Researcher: The target is an XRE-family HTH domain DNA-binding transcriptional regulator from Romboutsia, or possibly one domain of it.

Target sequence: MTKELRKLRTDFDYTQSDLAELLGLKQTSSYSRKENGKVAFSIEEVKKLKQIFKLSTEDVVKIFLN

Starting antibody Fv: VH: QVQLVESGGGVVQPGRSLRLSCAASGFTSSLPFMHWVRQAPGKGLEWVALINIIGGKTYYSDSVKGRFTISRDNSKNTLYLQLKSLRPDDTAVYYCVGEDMIEGLNALVHWGQGTLVTVSS VL: DIQMTQSPSSLSASIGDRVTITCRASRHIEDYLNWYQHKPGRAPKLLIYEASKLHAGVPSRFSGSGSGTDFTFTISSLQPEDFATYYCQQYDGHPLAFGGGTKVDIK

The two are predicted to dock like this:
């Protein structure tokens, strides 16, 4: 999950701050902890990431359910 | 409120190039993607290309891959579509479209009025 | 690539009629489906997102249902302003895809 998310974020030229804003998180550190696997993403946050990164349902399963 | 205004359409011969522009106003930084969608005469809507708001990631339909280039100038709030190697079946009204990031994160909410491209010999 | 098969391609109806349009996806797309209205000379307008959620300001006579591969769009009582072409559009994956459209004409 962590490596895959970092690759996606860098492929889209997003900073962690950009993704914190897009997910409605108050602080960049809140996103950073989630990307580094310290805190889980909510279901709603995963749905947003799917649309933000243009992921298929299959991609979501591979990234978030393994 | 977001307003999108397309320009640059016209009549061109096959094999020629054209650049479409889309001026955005009222735009918020929360819109994740901008798109081009086209409609050929008597046909339905066809998605053409998308770009993220930062300009790092692009996707193209198979019908335009290798011929069209989507790009953005954030300092001017302007989206571009460079059309190369134009064919008669590229004749269409081209719409500039913005996704809504909040409730419509997954929906094409903001549409321009369109600009007509006619490719004929 | 995901193919969207929309039917019928056209229909004629009278004011007050119930109109039903269907869309079928070539693979399971959950509820990642939108419906748009398009009138000649105007930009397309979003009506329904997430298969069944009404966009703000859209009249309640419009509705959507379905999930997976089979989706339905309904106008419960057709009004004069509803004569238009309607499109479904999947967004479960790239490339995005529209259905072929359904033109709703006056009988």
């Amino acid at each position: 999950m962590t490596k895959e998310l970092r690759k996606l974020r860098t492929d889209f030229d997003y900073t962690q701050s950009d993704l914190a804003e897009l997910l409605g998180l108050k602080q960049t550190s809140s996103y950073s902890r989630k990307e580094n696997g310290k805190v889980a993403f909510s279901i709603e946050e995963v749905k947003k990431l799917k649309q933000i990164f243009k992921l298929s349902t299959e991609d979501v399963v591979k990234i978030f359910l393994n | 409120q977001v307003q999108l205004v397309e320009s640059g359409g016209g009549v061109v011969q096959p094999g020629r190039s054209l650049r479409l522009s889309c001026a955005a106003s009222g735009f918020t930084s929360s819109l994740p993607f901008m798109h081009w969608v086209r409609q050929a005469p008597g046909k339905g809507l066809e998605w053409v290309a998308l770009i993220n708001i930062i300009g790092g990631k692009t996707y193209y339909s198979d019908s335009v891959k290798g011929r069209f280039t989507i790009s953005r100038d954030n300092s001017k709030n302007t989206l571009y579509l460079q059309l190369k190697s134009l064919r008669p079946d590229d004749t269409a009204v081209y719409y500039c479209v913005g996704e809504d990031m909040i409730e419509g994160l997954n929906a094409l909410v903001h549409w321009g009025q369109g600009t007509l491209v006619t490719v004929s010999s | 690539d995901i193919q969207m098969t929309q039917s019928p391609s056209s229909l004629s109806a009278s004011i007050g009629d119930r109109v039903t349009i269907t869309c079928r996806a070539s693979r399971h797309i959950e509820d990642y489906l939108n419906w748009y209205q398009h009138k000649p000379g105007r930009a397309p307008k979003l009506l329904i997102y997430e298969a069944s959620k009404l966009h703000a300001g859209v009249p309640s006579r419009f509705s959507g249902s379905g999930s997976g591969t089979d989706f339905t769009f309904t106008i419960s009582s057709l009004q004069p302003e509803d004569f238009a072409t309607y499109y479904c559009q999947q967004y479960d994956g790239h490339p995005l895809a529209f259905g072929g459209g359904t033109k709703v004409d006056i009988k």

Modeller: The structures and binding effects discussed here all come from prediction rather than measurement.

Researcher: The first round is heavy E103T, numbering sequentially along each chain. Glu103, in CDR-H3, has no stable contact with the target. Does this make a better or a worse binder?

Modeller: Neither; predicted binding stays comparable. Threonine finds no lasting partner either, which suggests that the negative charge here matters little. The starting design remains our reference, the best so far, on which each mutation is made.

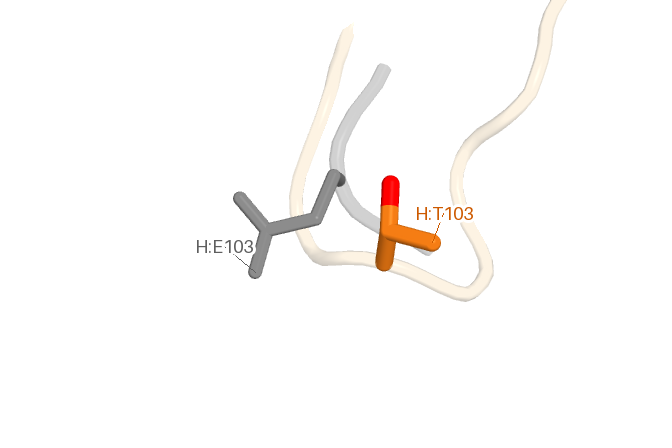
Heavy E103T has no target residue near enough to draw; close-ups show the old side chain in gray, the new in orange and any target residues in blue. Dashes in these pictures mark polar contacts in a single prediction; the text follows the consensus of the predictions, so the two can differ.

Researcher: Heavy Gly56, in CDR-H2, only grazes target Asp11, Phe12 and Asp13. Can the G56Q variant out-bind the reference?

Modeller: No, it is predicted to fall short. The variant cannot be placed reliably on the target, so its contacts are unknown. A long, polar glutamine may be too much to accommodate so near the target surface. The mutation is dropped.

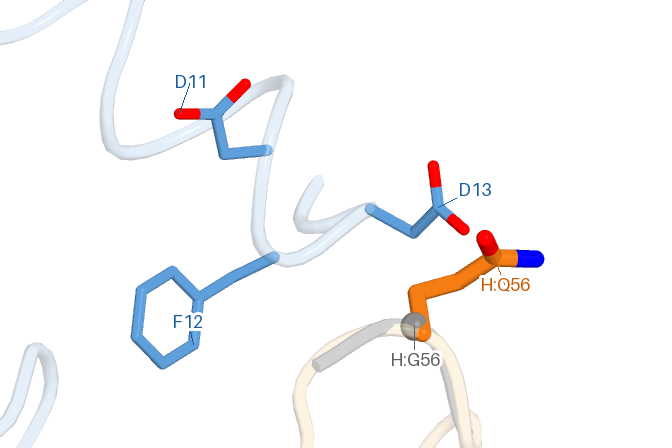
Heavy G56Q is overlaid on the earlier design's pose, beside target Asp11, Phe12 and Asp13.

Researcher: Heavy Phe33, in CDR-H1, rests against target Phe12, Ile52 and Lys54. How would you describe the impact of F33T on binding?

Modeller: Negative, according to the prediction. No dependable bound arrangement emerges, but threonine is probably too small to cover the nonpolar surface that the aromatic ring spans. Heavy Phe33 stays.

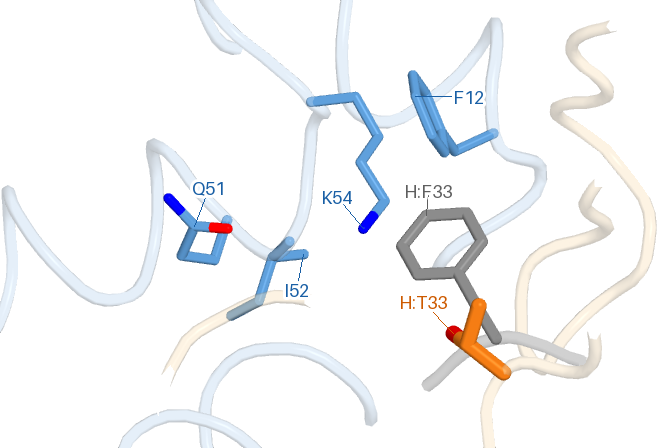
Heavy F33T is overlaid on the earlier design's pose, with target Phe12, Gln51, Ile52 and Lys54.

Researcher: Heavy Ile102, in CDR-H3, makes no consistent contact with the target. Can you tell me whether I102T improves or worsens binding?

Modeller: It improves predicted binding by a large margin, and the variant becomes the reference. Thr102 has no consistent contact either. Elsewhere, heavy Asn52 gains a hydrogen bond to target Tyr14, and light Asp92 settles against target Ser56. A smaller, more polar residue might alter the loop and how the antibody sits, but contacts at the mutated position do not explain the gain.

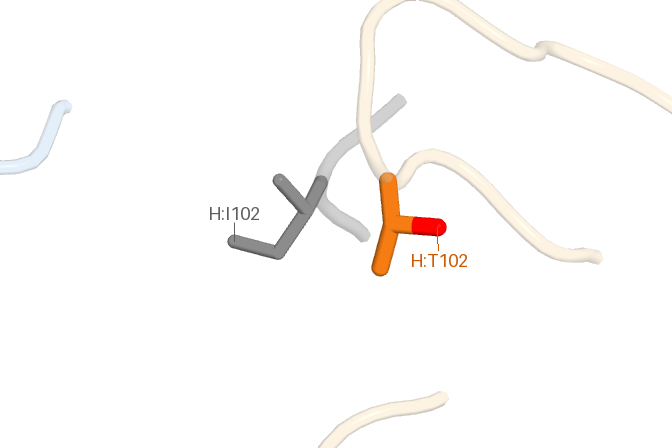
Heavy I102T is shown with no target residue close enough to draw.

Researcher: Heavy Ile54, in CDR-H2, lies against target Asp13 and Tyr14. Is I54K favourable or unfavourable for binding?

Modeller: Favourable, as modelled. Lysine keeps both contacts and adds a salt bridge to target Asp18, although light His94 loses its packing against the target's own Lys54. The new side chain's hydrocarbon stem probably stands in for isoleucine, while its positive tip suits this acidic patch. The reference now carries heavy I102T and I54K.

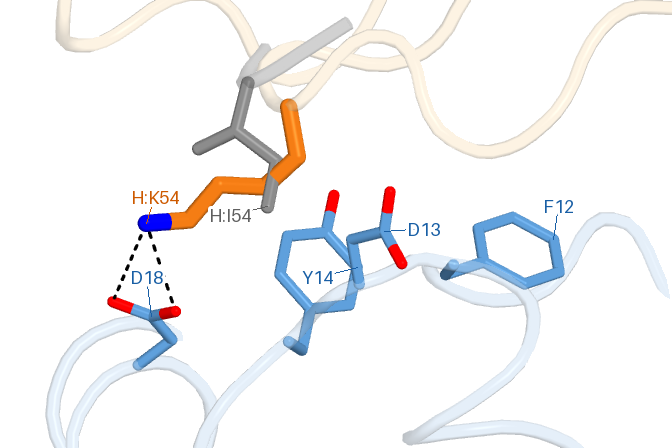
Heavy I54K appears with target Phe12, Asp13, Tyr14 and Asp18.

Researcher: Heavy F33D puts an acid in place of the ring that touches target Phe12, Ile52 and Lys54. Is the result a better or a worse binder?

Modeller: A worse binder, by prediction. Asp33 forms a salt bridge with target Lys54 but gives up the ring's packing. Heavy Lys54 gains packing against target Asp18, and light His94 against target Lys54. These additions apparently cannot repay the loss of hydrophobic contact, so the reference stands.

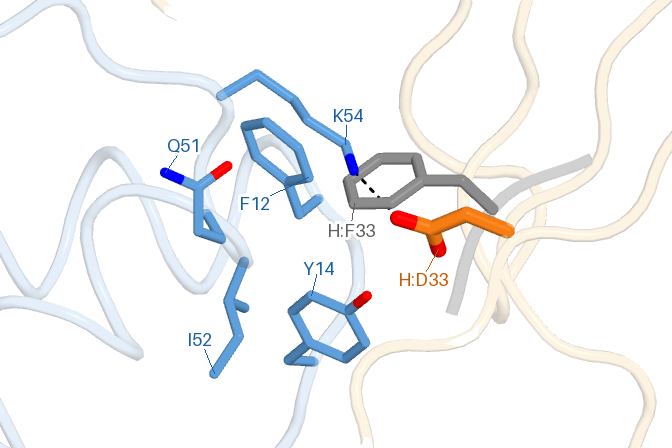
Heavy F33D is shown among target Phe12, Tyr14, Gln51, Ile52 and Lys54.

Researcher: Heavy Lys54 now touches target Asp13 and Tyr14 and pairs with Asp18. Can the K54R variant out-bind the reference?

Modeller: No, the prediction is a tie. Arginine reproduces the packing and the salt bridge, suggesting that either long, positively charged side chain serves here. Lysine is retained.

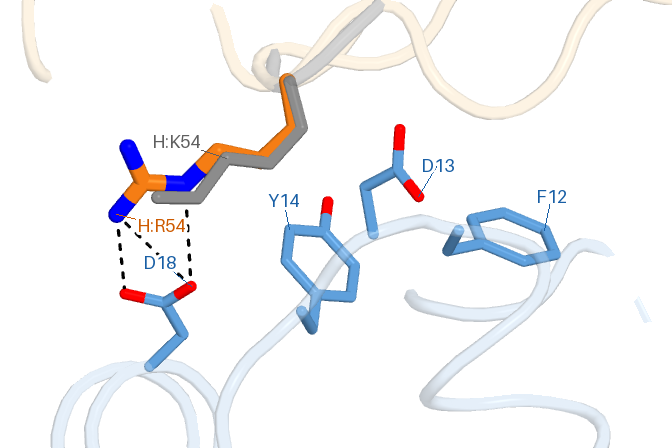
Heavy K54R appears beside target Phe12, Asp13, Tyr14 and Asp18.

Researcher: Next door in CDR-H2, heavy Ile53 leans on target Tyr14. What impact does I53L have on binding?

Modeller: A negligible one is expected. Leucine meets the same tyrosine. The two side chains match in size and are both hydrophobic, and this contact seems to tolerate their different branching. The reference keeps isoleucine.

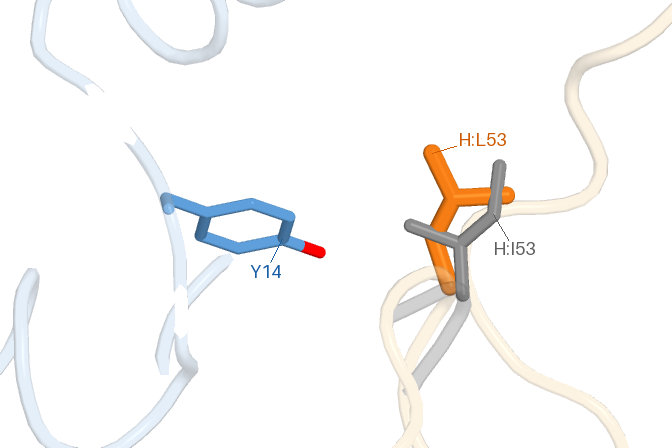
Heavy I53L is shown with target Tyr14.

Researcher: Light Tyr91, in CDR-L3, sits against target Gln51. Does Y91F improve or worsen binding?

Modeller: It worsens computed binding. Phe91 loses that contact and only brushes target Lys50 and Lys54. Light Asp92 trades its packing with target Ser56 for a backbone hydrogen bond to target Lys50, while heavy Lys54 and Met101 gain packing with target Asp18 and Lys48, respectively. Only a hydroxyl is removed, so that group may help hold the ring beside the polar glutamine. Tyrosine stays.

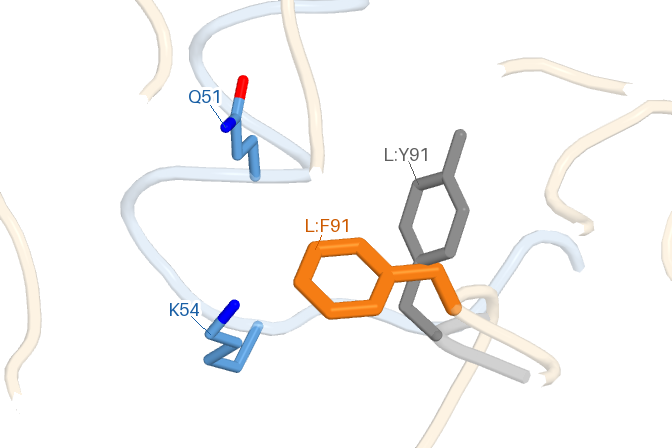
Light Y91F appears with target Gln51 and Lys54.

Researcher: Heavy Pro32, in CDR-H1, makes only glancing contact with target Tyr14. State whether P32Y is favourable or unfavourable.

Modeller: Neither; it looks neutral in the prediction. The larger tyrosine reaches target Leu22, but a new contact need not bring a net benefit. Perhaps losing proline's backbone rigidity offsets it. The mutation is not carried forward.

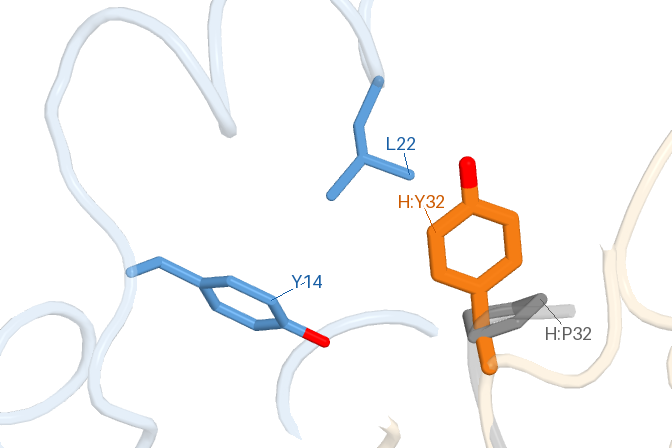
Heavy P32Y is shown near target Tyr14 and Leu22.

Researcher: Heavy G56A changes the glycine that skims target Asp11, Phe12 and Asp13. Do you assess this as a better or a worse binder?

Modeller: A better binder, as predicted. Alanine's methyl group rests on target Phe12. Given the result with glutamine, the likely explanation is a small space that suits a compact nonpolar group. Alanine may also steady the loop, since it allows fewer backbone shapes than glycine. Heavy G56A joins I102T and I54K in the reference.

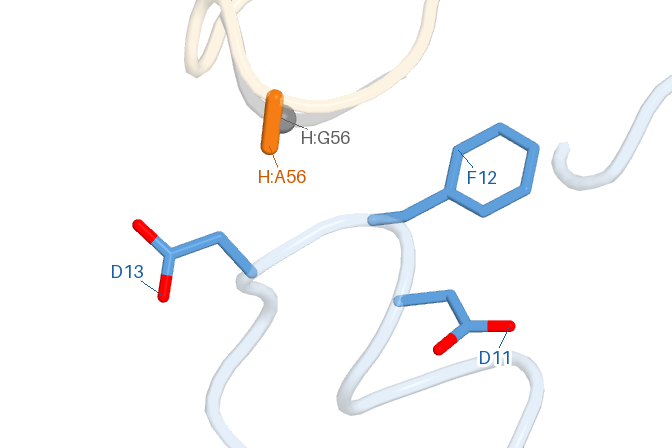
Heavy G56A appears beside target Asp11, Phe12 and Asp13.

Researcher: Heavy Asn52, in CDR-H2, packs against target Phe12 and hydrogen-bonds to its backbone and to target Tyr14. Can the N52T variant out-bind the reference?

Modeller: No, its predicted binding falls far short. Threonine still touches target Phe12, but the hydrogen bonds disappear, and heavy Phe33 loses contact with that same residue. Heavy Lys57 picks up a contact with target Asp11. Threonine is polar, yet probably lacks the reach and geometry of asparagine's amide. The reference is unchanged.

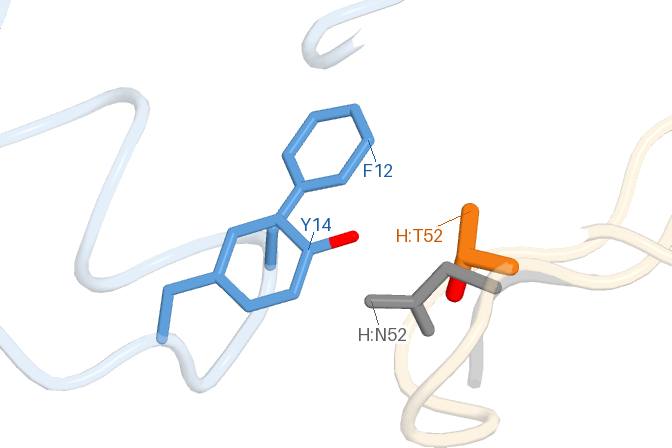
Heavy N52T is shown with target Phe12 and Tyr14.

Researcher: Light Asp92, in CDR-L3, forms a salt bridge with target Lys50, touches Ser56, and hydrogen-bonds to the backbone and side chain of Thr57. How would you describe the impact of D92G?

Modeller: Most likely negative, going by the prediction. Glycine makes only a backbone hydrogen bond to target Lys50. Removing the carboxylate takes away both the charge pairing and the bonds to target Thr57, which plausibly accounts for the decline. Aspartate is kept.

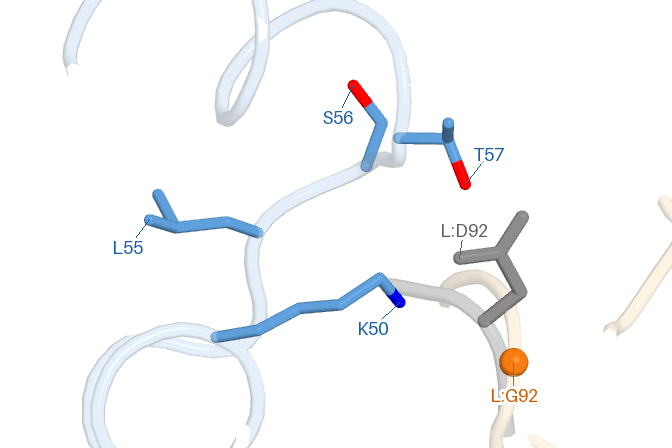
Light D92G appears with target Lys50, Leu55, Ser56 and Thr57.

Researcher: Heavy N52I replaces the asparagine that bonds to target Tyr14 and the Phe12 backbone. Does it improve or worsen binding?

Modeller: It greatly worsens modelled binding and is set aside. Isoleucine lies against target Phe12, but its side chain cannot form hydrogen bonds. Heavy Phe33 also parts from target Phe12, and heavy Ile53 from target Tyr14. Together with the threonine result, this suggests that the amide helps position its neighbours, though both replacements also branch near the backbone and may fit poorly.

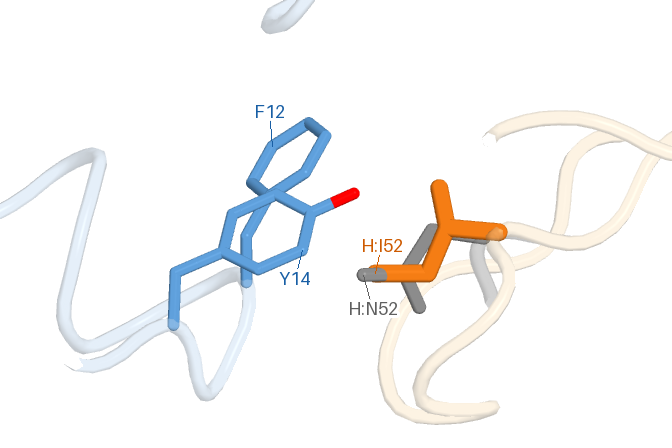
Heavy N52I is shown beside target Phe12 and Tyr14.

Researcher: This round applies heavy F33D to the reference that includes heavy Ala56. Phe33 still contacts target Phe12, Ile52 and Lys54. Is the mutation favourable or unfavourable here?

Modeller: Unfavourable for predicted binding. Aspartate again exchanges the ring's packing for a salt bridge to target Lys54. Heavy Tyr59 and light His94 gain contact with that lysine, and light Asp92 adds a backbone hydrogen bond to target Lys50. However, heavy Ile53 loses target Tyr14, and heavy Met101 loses target Ile52. Nonpolar coverage seems more valuable than the charge pair in both backgrounds, and phenylalanine stays.

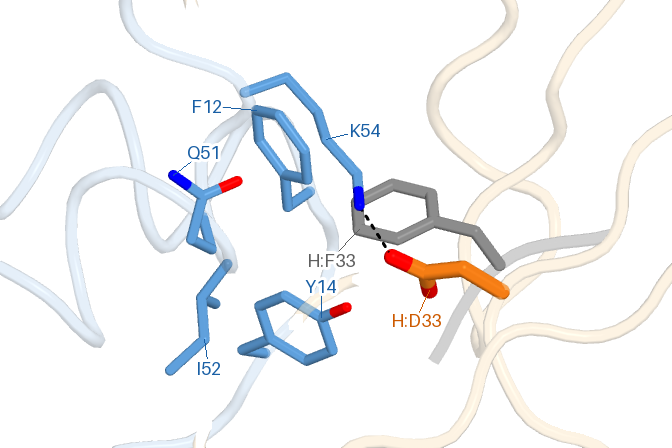
Heavy F33D appears among target Phe12, Tyr14, Gln51, Ile52 and Lys54.

Researcher: Light Y91F is also applied to this reference, where Tyr91 contacts target Gln51. Does it give a better or a worse binder?

Modeller: A worse one, as computed. Phe91 leaves target Gln51 and just skirts target Lys54, while light Asp92 gains a backbone hydrogen bond to target Lys50. Losing the same contact again supports a role for the hydroxyl, although no hydrogen bond from it to the target is predicted. The reference holds.

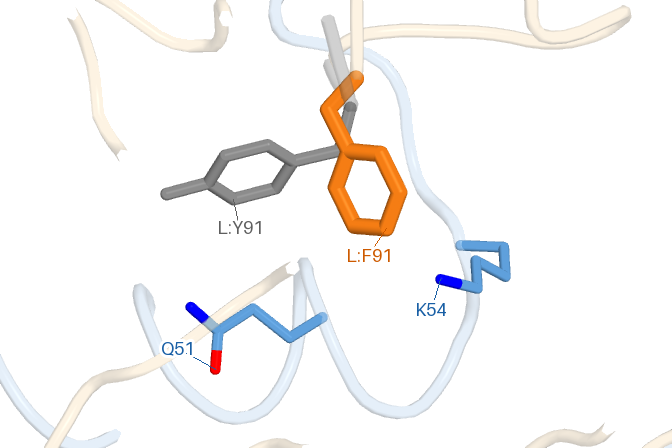
Light Y91F is shown near target Gln51 and Lys54.

Researcher: Heavy Met101, in CDR-H3, lies across target Gln51 and Ile52. Can the M101L variant out-bind the reference?

Modeller: No, it is expected to bind less well. Leucine touches the same residues, and light Asp92 gains a backbone hydrogen bond to target Lys50, so the contacts leave the decline unexplained. Flexible, unbranched methionine may simply fit the surface more closely, and it is retained.

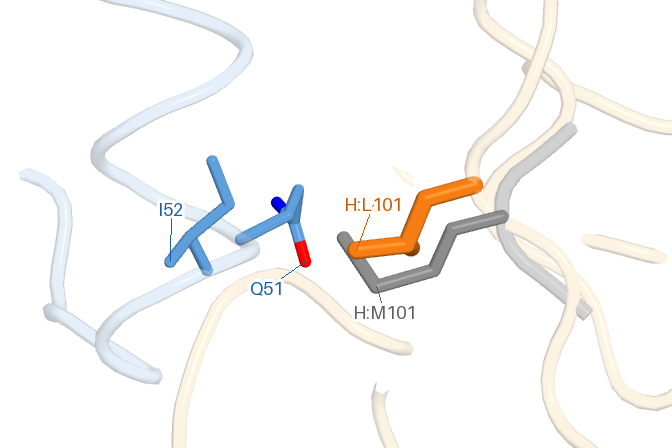
Heavy M101L appears with target Gln51 and Ile52.

Researcher: Which design comes out best overall?

Modeller: The one carrying heavy I54K, G56A and I102T, which is predicted to bind far better than the starting antibody.

Its sequence is: VH: QVQLVESGGGVVQPGRSLRLSCAASGFTSSLPFMHWVRQAPGKGLEWVALINIKGAKTYYSDSVKGRFTISRDNSKNTLYLQLKSLRPDDTAVYYCVGEDMTEGLNALVHWGQGTLVTVSS VL: DIQMTQSPSSLSASIGDRVTITCRASRHIEDYLNWYQHKPGRAPKLLIYEASKLHAGVPSRFSGSGSGTDFTFTISSLQPEDFATYYCQQYDGHPLAFGGGTKVDIK

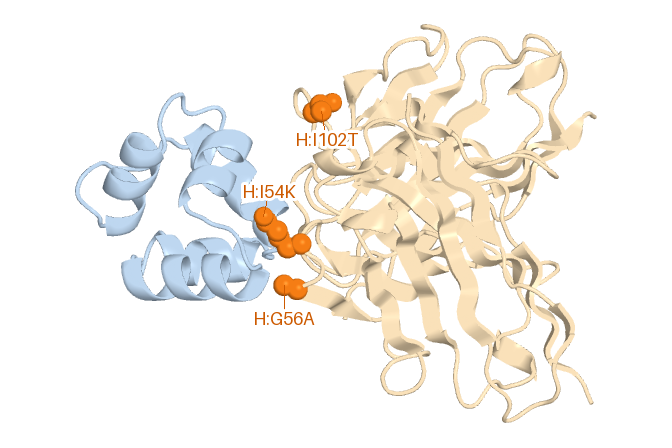
The final complex shows the target in pale blue and the antibody in pale orange, with the side chains from heavy I54K, G56A and I102T as orange spheres.

Researcher: What does this target want from a binder?

Modeller: Around target Phe12 and Tyr14, the predictions favour a hydrogen-bonding asparagine at heavy 52, isoleucine or leucine at heavy 53, and a small alanine at heavy 56. Lysine or arginine at heavy 54 complements target Asp18. An aromatic phenylalanine at heavy 33 links this patch to target Ile52 and Lys54.

Along target Lys50 to Thr57, they favour methionine at heavy 101, tyrosine at light 91 and aspartate at light 92. Heavy Glu99 also pairs with target Lys54, though no round tests it. Threonine is strongly preferred to isoleucine at heavy 102, apparently through an indirect effect.

Above all, the predictions argue against losing the amide at heavy 52. They also disfavour trading the heavy 33 ring for a small polar or acidic group, placing glutamine at heavy 56 or leucine at heavy 101, and removing the light 91 hydroxyl or the light 92 carboxylate. An added salt bridge is favoured where the residue keeps its packing, as at heavy 54, and disfavoured where it replaces that packing, as at heavy 33.